Designing a minibinder against a Synechococcus YCII-like domain protein

The target is a YCII-like domain protein from an unclassified Synechococcus: MAWFVKHETFTAEMAALSVEQRRSHLDAHRQWVQQEKDKGRTIHSGFLVDENRLPGGGGLLVFVANNFQEALNWVQTDPMIRHGLVDWSISEWIVDCEETFITRSTDFNRCN

The starting design is an 87-residue helical minibinder: MEEEEELSEEEREEKERIKEAFAKKAREEMKRLREETKGLSPEERRRILKRAVVIIFEKLDELLEEHGFILTQEDKYGLSAYLFEPD

Binder helix 1 lies near the target's V19 and R23, helix 2 near its D50–P55 loop, and helix 3 against its F10, R22, F47 and P55. All structures and outcomes here are model predictions, unverified by experiment. Every swap is in the binder, and each variant is compared with the current lead, initially the starting design.

1. Problem: Binder K50 forms salt bridges with target D50 and E51, and binder Y77 rests on target F10, F47 and P55. Assume K50R/Y77E is introduced. Is binding predicted to drop? Solution: Yes, it is predicted to drop. The model cannot place the variant reliably. Trading an aromatic ring for a charge on a nonpolar patch is a plausible cause, though K50R may contribute.

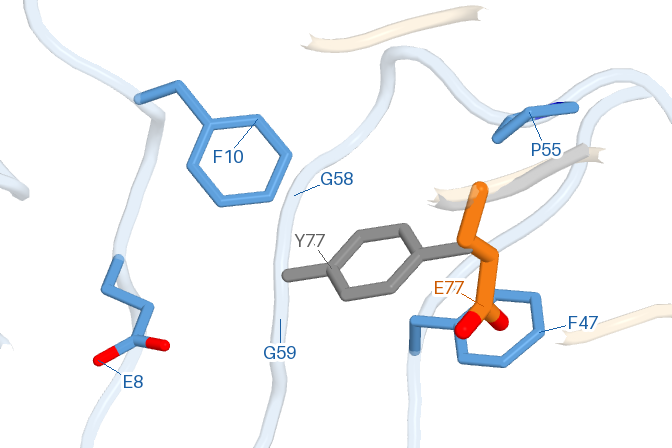
Y77E overlaid on the earlier pose near target F10, F47 and P55, with the old side chain gray, the new one orange and target residues blue. These views use one predicted model apiece and draw its polar contacts as dashes; the text counts only contacts that most of the models share.

2. Problem: Binder E20 touches target V19, binder V54 touches target L54, and binder Y77 covers the nonpolar patch. True or false: E20S/V54N/Y77E would cost predicted binding. Solution: True, predicted binding falls. No dependable pose emerges, perhaps because two hydrophobic contacts turn polar at once.

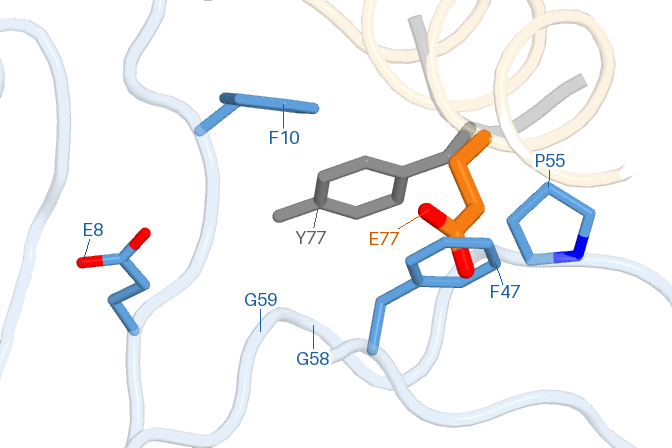
Y77E overlaid on the earlier pose, beside target F10, F47 and P55.

3. Problem: Binder K76 lies against target P55, and the backbone of binder G78 hydrogen-bonds to target R22. Say whether K76V/G78W hurts or helps predicted binding. Solution: It hurts, and the pose becomes uncertain. Valine may fall short of the proline, or tryptophan may crowd the target.

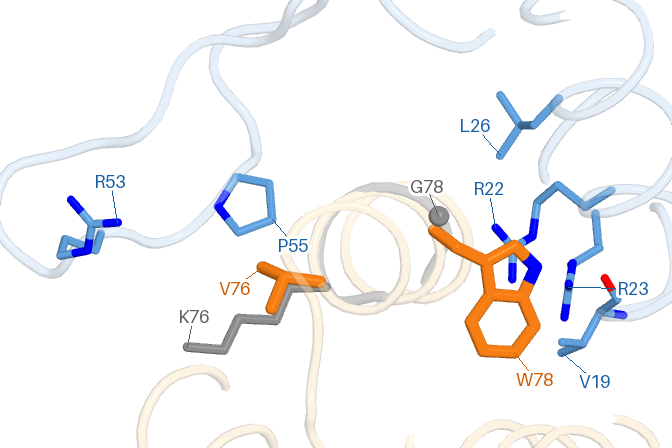
K76V/G78W overlaid on the earlier pose, near target R22, L26 and P55.

4. Problem: Binder E16 pairs with target R23, while binder K50 pairs with target D50 and E51 and touches target L54. Would you expect E16D/K50R to destabilise the complex? Solution: No, it is likely stabilised by a wide margin, and this variant becomes the current lead. D16 keeps the salt bridge and packs against target V19 and E20, while R50 pairs with target D50 alone. Binder R12, K19 and E20 also gain contacts, suggesting that the shorter acid lets helix 1 settle closer, although neither swap is tested alone.

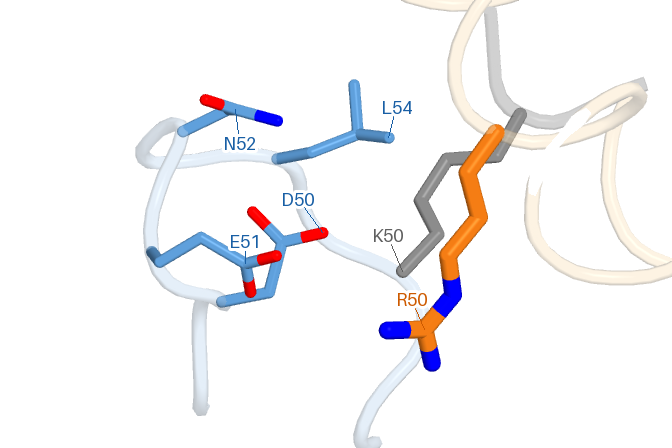
K50R beside target D50, E51, N52 and L54.

5. Problem: Binder D16 pairs with target R23, and binder V54 touches target N52 and L54. Binder Y77 now also hydrogen-bonds to the backbone of target G59. Assume D16E/V54E/Y77R is introduced. Is binding predicted to drop? Solution: Yes, a steep drop is predicted, with no trustworthy pose. The variant undoes an adopted swap and puts charges at two hydrophobic contacts, any of which could matter.

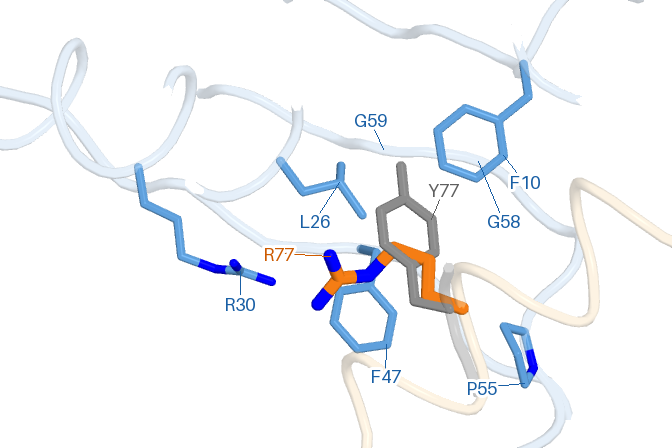
Y77R overlaid on the earlier pose, near target F10, R30, F47 and P55.

6. Problem: Binder E20 touches target S18 and V19, binder Y77 covers the patch, and binder Y82 contacts target A15, L17 and R22. True or false: E20S/Y77E/Y82V would cost predicted binding. Solution: True, and the predicted loss is large. The binder has no settled placement. Y77E recurs among the weaker variants, making it the natural suspect.

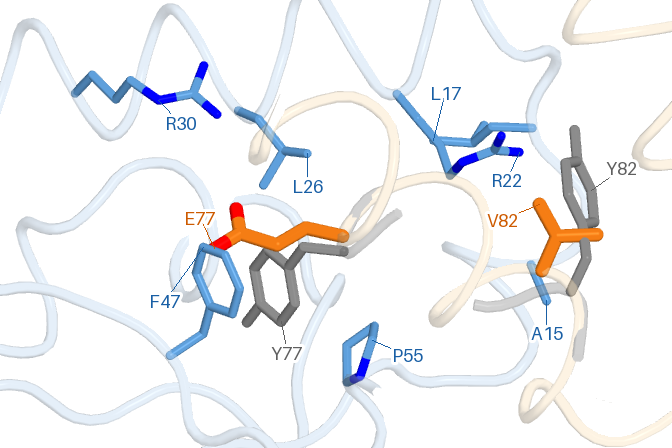
Y77E/Y82V overlaid on the earlier pose, with target A15, R22, F47 and P55.

7. Problem: Binder R27 hydrogen-bonds to the backbone of target A15, and binder G78 bonds through its own backbone to target R22. Say whether R27K/G78I hurts or helps predicted binding. Solution: It hurts badly. I78 keeps its bond and adds packing on target R22, R23 and L26, but K27 makes no lasting contact and binder Y82 leaves target A15. The losses around that alanine may outweigh the new packing.

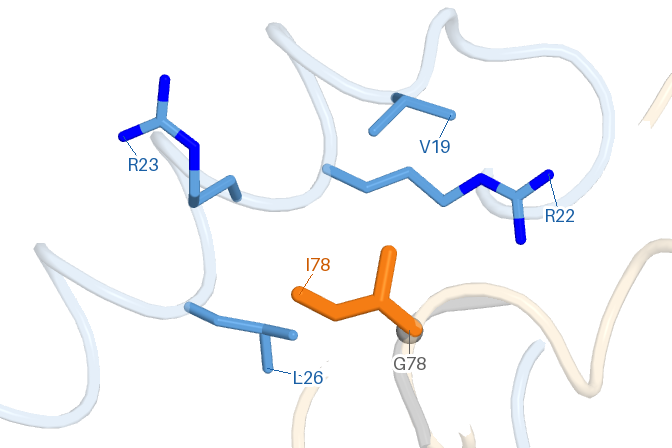
G78I beside target V19, R22, R23 and L26.

8. Problem: Binder R12 touches the like-charged target R23, binder Y77 covers the patch, and binder S80 touches target P55. Would you expect R12E/Y77L/S80L to destabilise the complex? Solution: Yes, it is likely much less stable, and its pose is unresolved. Leucine may be a poor substitute for tyrosine's flat ring and hydroxyl, but the other swaps cloud that reading.

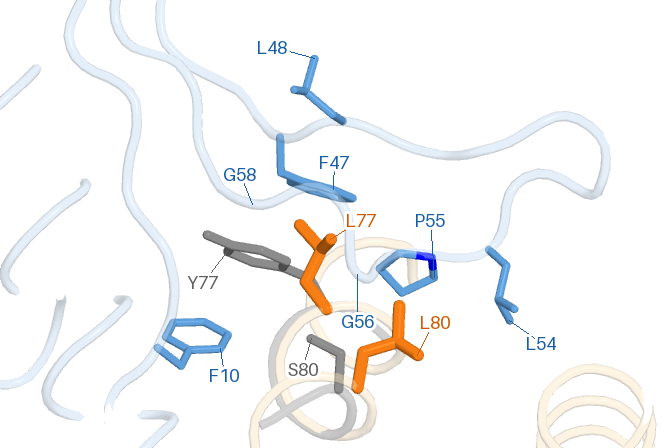
Y77L/S80L overlaid on the earlier pose, near target F10, F47 and P55.

9. Problem: Binder Y77 contacts target F10, F47, P55 and G59, and binder G78 bonds to target R22. Assume Y77E/G78I is introduced. Is binding predicted to drop? Solution: Yes, it is predicted to drop sharply. I78 again packs on target R22, R23 and L26, while binder Y82 again leaves target A15. E77 reaches target F47 and P55 but loses F10 and G59, so glutamate seems to fill the site poorly.

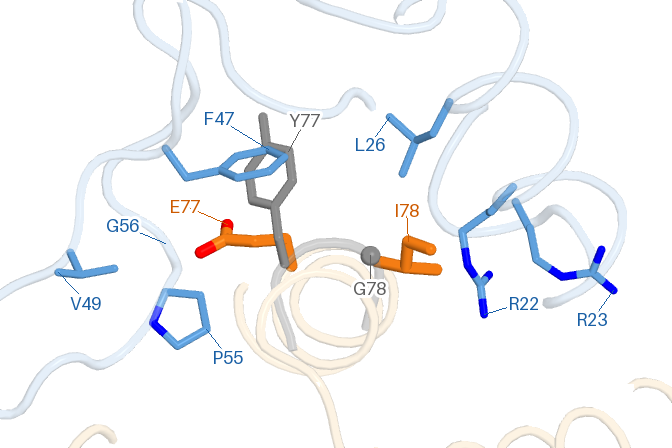
Y77E/G78I with target R22, L26, F47 and P55.

10. Problem: Binder K19 leans on target V19, and binder Y77 sits on the patch. True or false: K19M/Y77E would cost predicted binding. Solution: True, much predicted binding is lost, and no reliable arrangement is found. Methionine should suit a valine neighbour, so the missing tyrosine is the likelier cause.

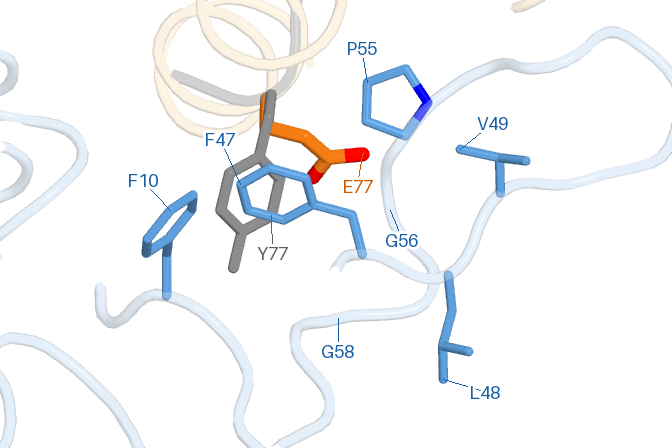
Y77E near target F10, F47 and P55.

11. Problem: Binder M1 has no stable target contact, and binder V54 touches target N52 and L54. Binder Y82 packs on target A15 and R22 and hydrogen-bonds to target L17 and R22. Say whether M1D/V54L/Y82G hurts or helps predicted binding. Solution: It helps, and the variant becomes the current lead. D1 stays clear, the new leucine keeps the valine's partners, and G82 only grazes target A15. Binder R27 loses its bond to that alanine, but binder A81 gains packing on target M14 and a backbone bond to target R22. Removing the ring may let the loop approach more closely, or leucine may pack better.

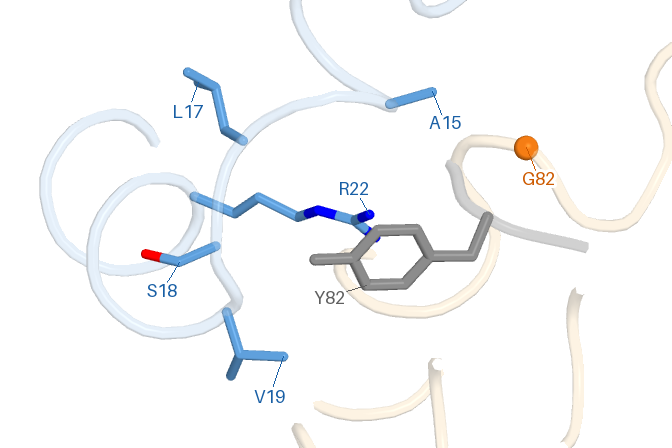
Y82G beside target A15, L17 and R22.

12. Problem: Binder R27 now sits near the like-charged target R22, to which binder G78 bonds. Binder Q73 touches target F47 and bonds to the backbone of target R53. Would you expect R27K/Q73M/G78I to destabilise the complex? Solution: No, stability likely stays about the same. M73 trades its hydrogen bond for packing on target V49 and R53, and I78 packs as before. Binder Y77 loses its bond to target G59, so gains and losses may cancel.

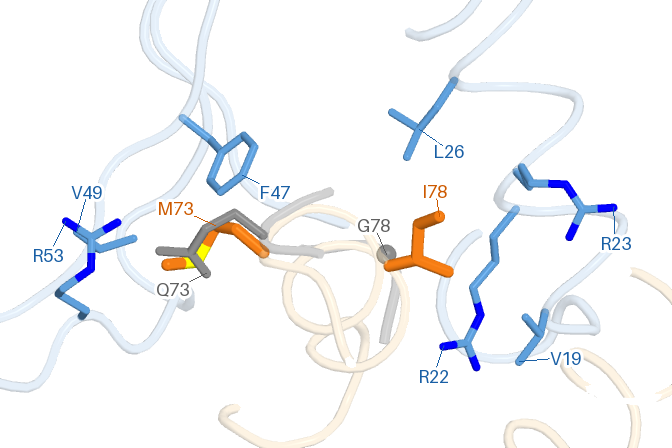
Q73M/G78I with target R22, L26, F47, V49 and R53.

13. Problem: Binder R27 and G78 both lie beside target R22. Assume R27K/G78I is introduced into this lead. Is binding predicted to drop? Solution: No, it is predicted to stay level. K27 brushes target A15, and I78 packs on target R22, R23 and L26. These swaps may cost less than in variant 7 because this lead already lacks the A15 contacts lost there. Comparison with variant 12 suggests that Q73M makes little difference.

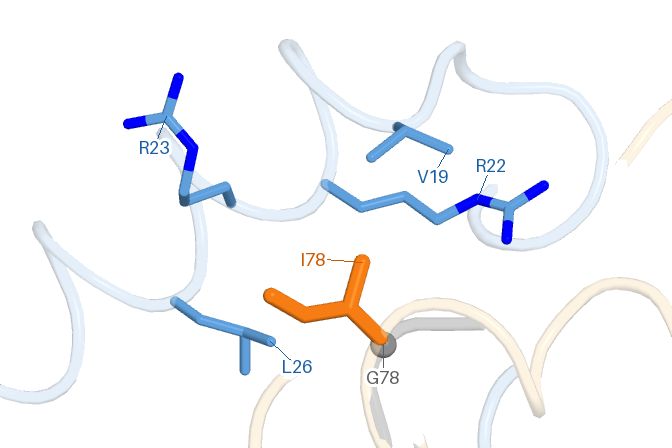
G78I next to target R22, R23 and L26.

14. Problem: Binder E20 touches target S18 and V19 and bonds to the valine's backbone, while binder R27 lies near target R22. True or false: E20W/R27Y would cost predicted binding. Solution: True, the predicted cost is heavy. W20 packs on target V19, R23 and L26, and Y27 on target V19 and R22. However, position 20 loses its hydrogen bond, and binder D16 and K19 leave target V19. The two rings probably displace helix 1.

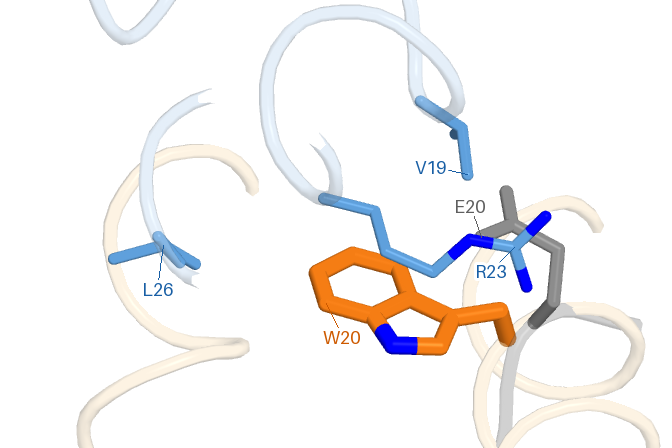
E20W near target V19, R23 and L26, with the old binder overlaid on the new pose.

15. Problem: Binder F57 packs on target L54 and P55, and binder L79 skims target V19 and R22. Say whether F57T/L79F hurts or helps predicted binding. Solution: It hurts greatly, leaving the placement in doubt. Threonine probably covers the target loop less well, and a ring at 79 could disturb the binder's own packing.

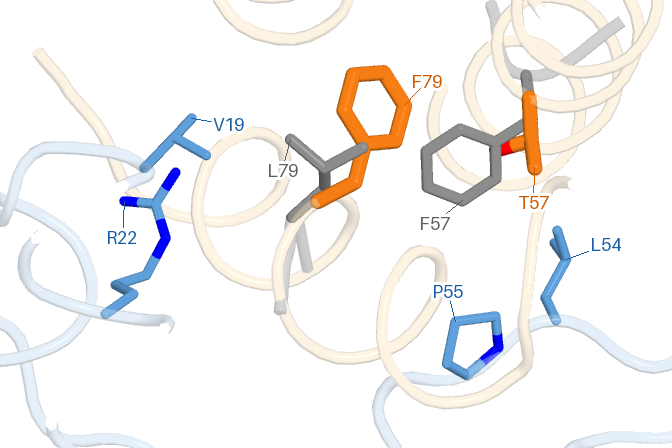
F57T/L79F overlaid on the earlier pose, with target V19, R22, L54 and P55.

16. Problem: Binder Y77 contacts target F10, F47 and G59, while binder E85 has no regular partner. Would you expect Y77E/E85A to destabilise the complex? Solution: Yes, it is likely strongly destabilised. E77 still touches both phenylalanines but loses the bond to target G59, and binder A81 lets go of target M14 and R22. A85 scarcely meets the target, which again points to the charge replacing the ring.

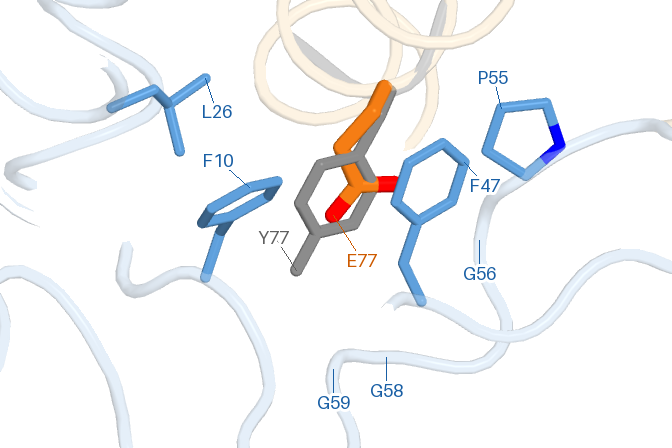
Y77E beside target F10, F47 and G59.

17. Problem: Binder A23 grazes target V19, and binder E74 grazes target R30 and F47. Assume A23L/E74D is introduced. Is binding predicted to drop? Solution: No, it is predicted to rise, making this the current lead. D74 forms a salt bridge with target R30, while L23 makes only light contact. Binder R27 and R50 gain bonds to the backbones of target A15 and P55, respectively. The shorter acid plausibly meets the arginine better, though L23 may share the credit.

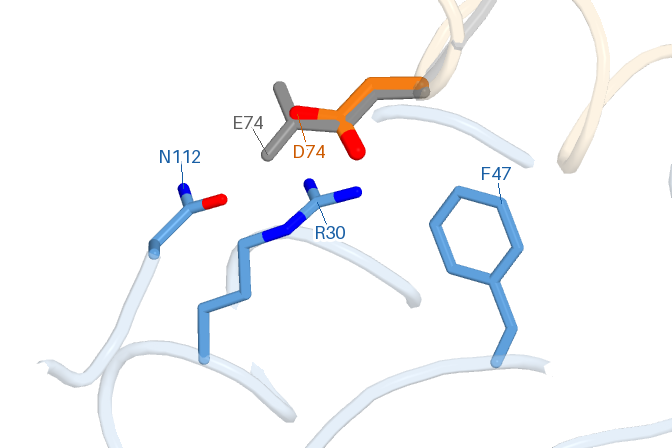
E74D near target R30, F47 and N112.

18. Problem: Binder R12 touches target R23, binder Q73 contacts target F47 and R53, and binder F84 rests on target P55 and G56. True or false: R12Q/Q73M/F84L would cost predicted binding. Solution: True, predicted binding falls steeply, and no convincing pose remains. Since Q73M was tolerated earlier, suspicion falls on R12Q or on losing the F84 ring.

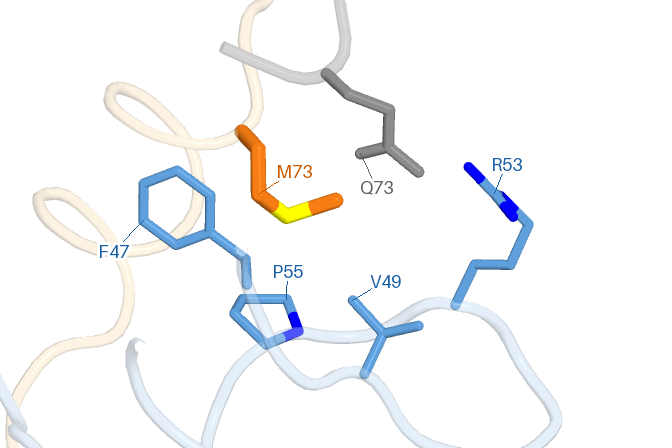
Q73M with target F47, V49, R53 and P55.

19. Problem: Binder R12 lies against target R23, and binder E85 makes no lasting contact. Say whether R12Q/E85I hurts or helps predicted binding. Solution: Neither, so the lead stands. Q12 still touches target R23, and I85 packs on target F10, T11, A12 and A15, perhaps offset by binder A81 losing target M14, A15 and R22. Tolerance of R12Q here makes F84L the likelier culprit in variant 18.

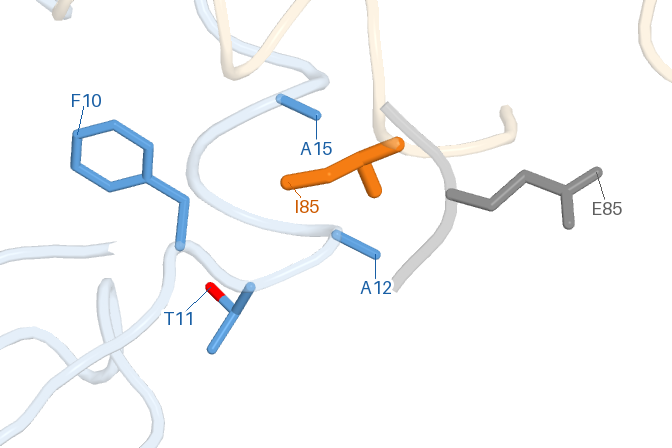
E85I near target F10, T11, A12 and A15, with the old binder overlaid on the new pose.

The best design overall is variant 17, which carries M1D/E16D/A23L/K50R/V54L/E74D/Y82G. It has a confidently modelled interface and is predicted to bind far better than the start: DEEEEELSEEEREEKDRIKEAFLKKAREEMKRLREETKGLSPEERRRILRRAVLIIFEKLDELLEEHGFILTQDDKYGLSAGLFEPD

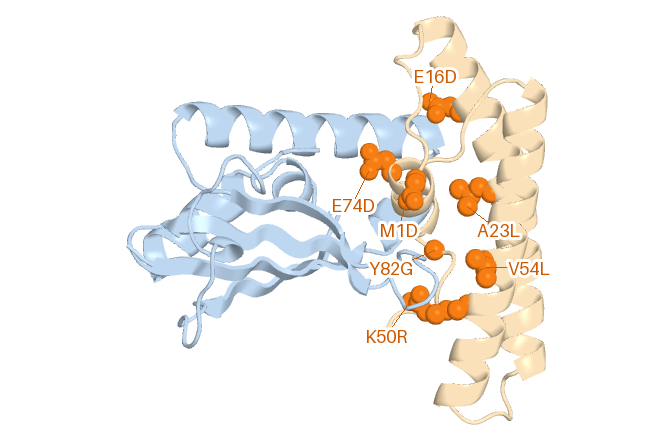
The final complex, with the target pale blue, the binder pale orange and side chains that differ from the start as orange spheres.

The predictions favor a nonpolar centre flanked by charge pairs. Tyrosine at binder position 77 covers target F10, L26, F47 and P55, and every variant replacing it fares worse, though always alongside other swaps. Leucine at binder position 54 and phenylalanines at 57 and 84 cover the target's N52–G56 loop. At the edges, the favored binder has aspartates at 16 and 74 facing target R23 and R30, and arginine at 50 facing target D50. Its backbone at 78, 79 and 81 hydrogen-bonds to target R22, with small residues at 81 and 82.

The predictions argue against a charge at binder position 77, paired aromatic rings at 20 and 27, and, more tentatively, shrinking F57 or F84. Extra hydrophobic packing at 73, 78 or 85 brings no predicted gain in these variants, probably because it comes at the expense of existing contacts.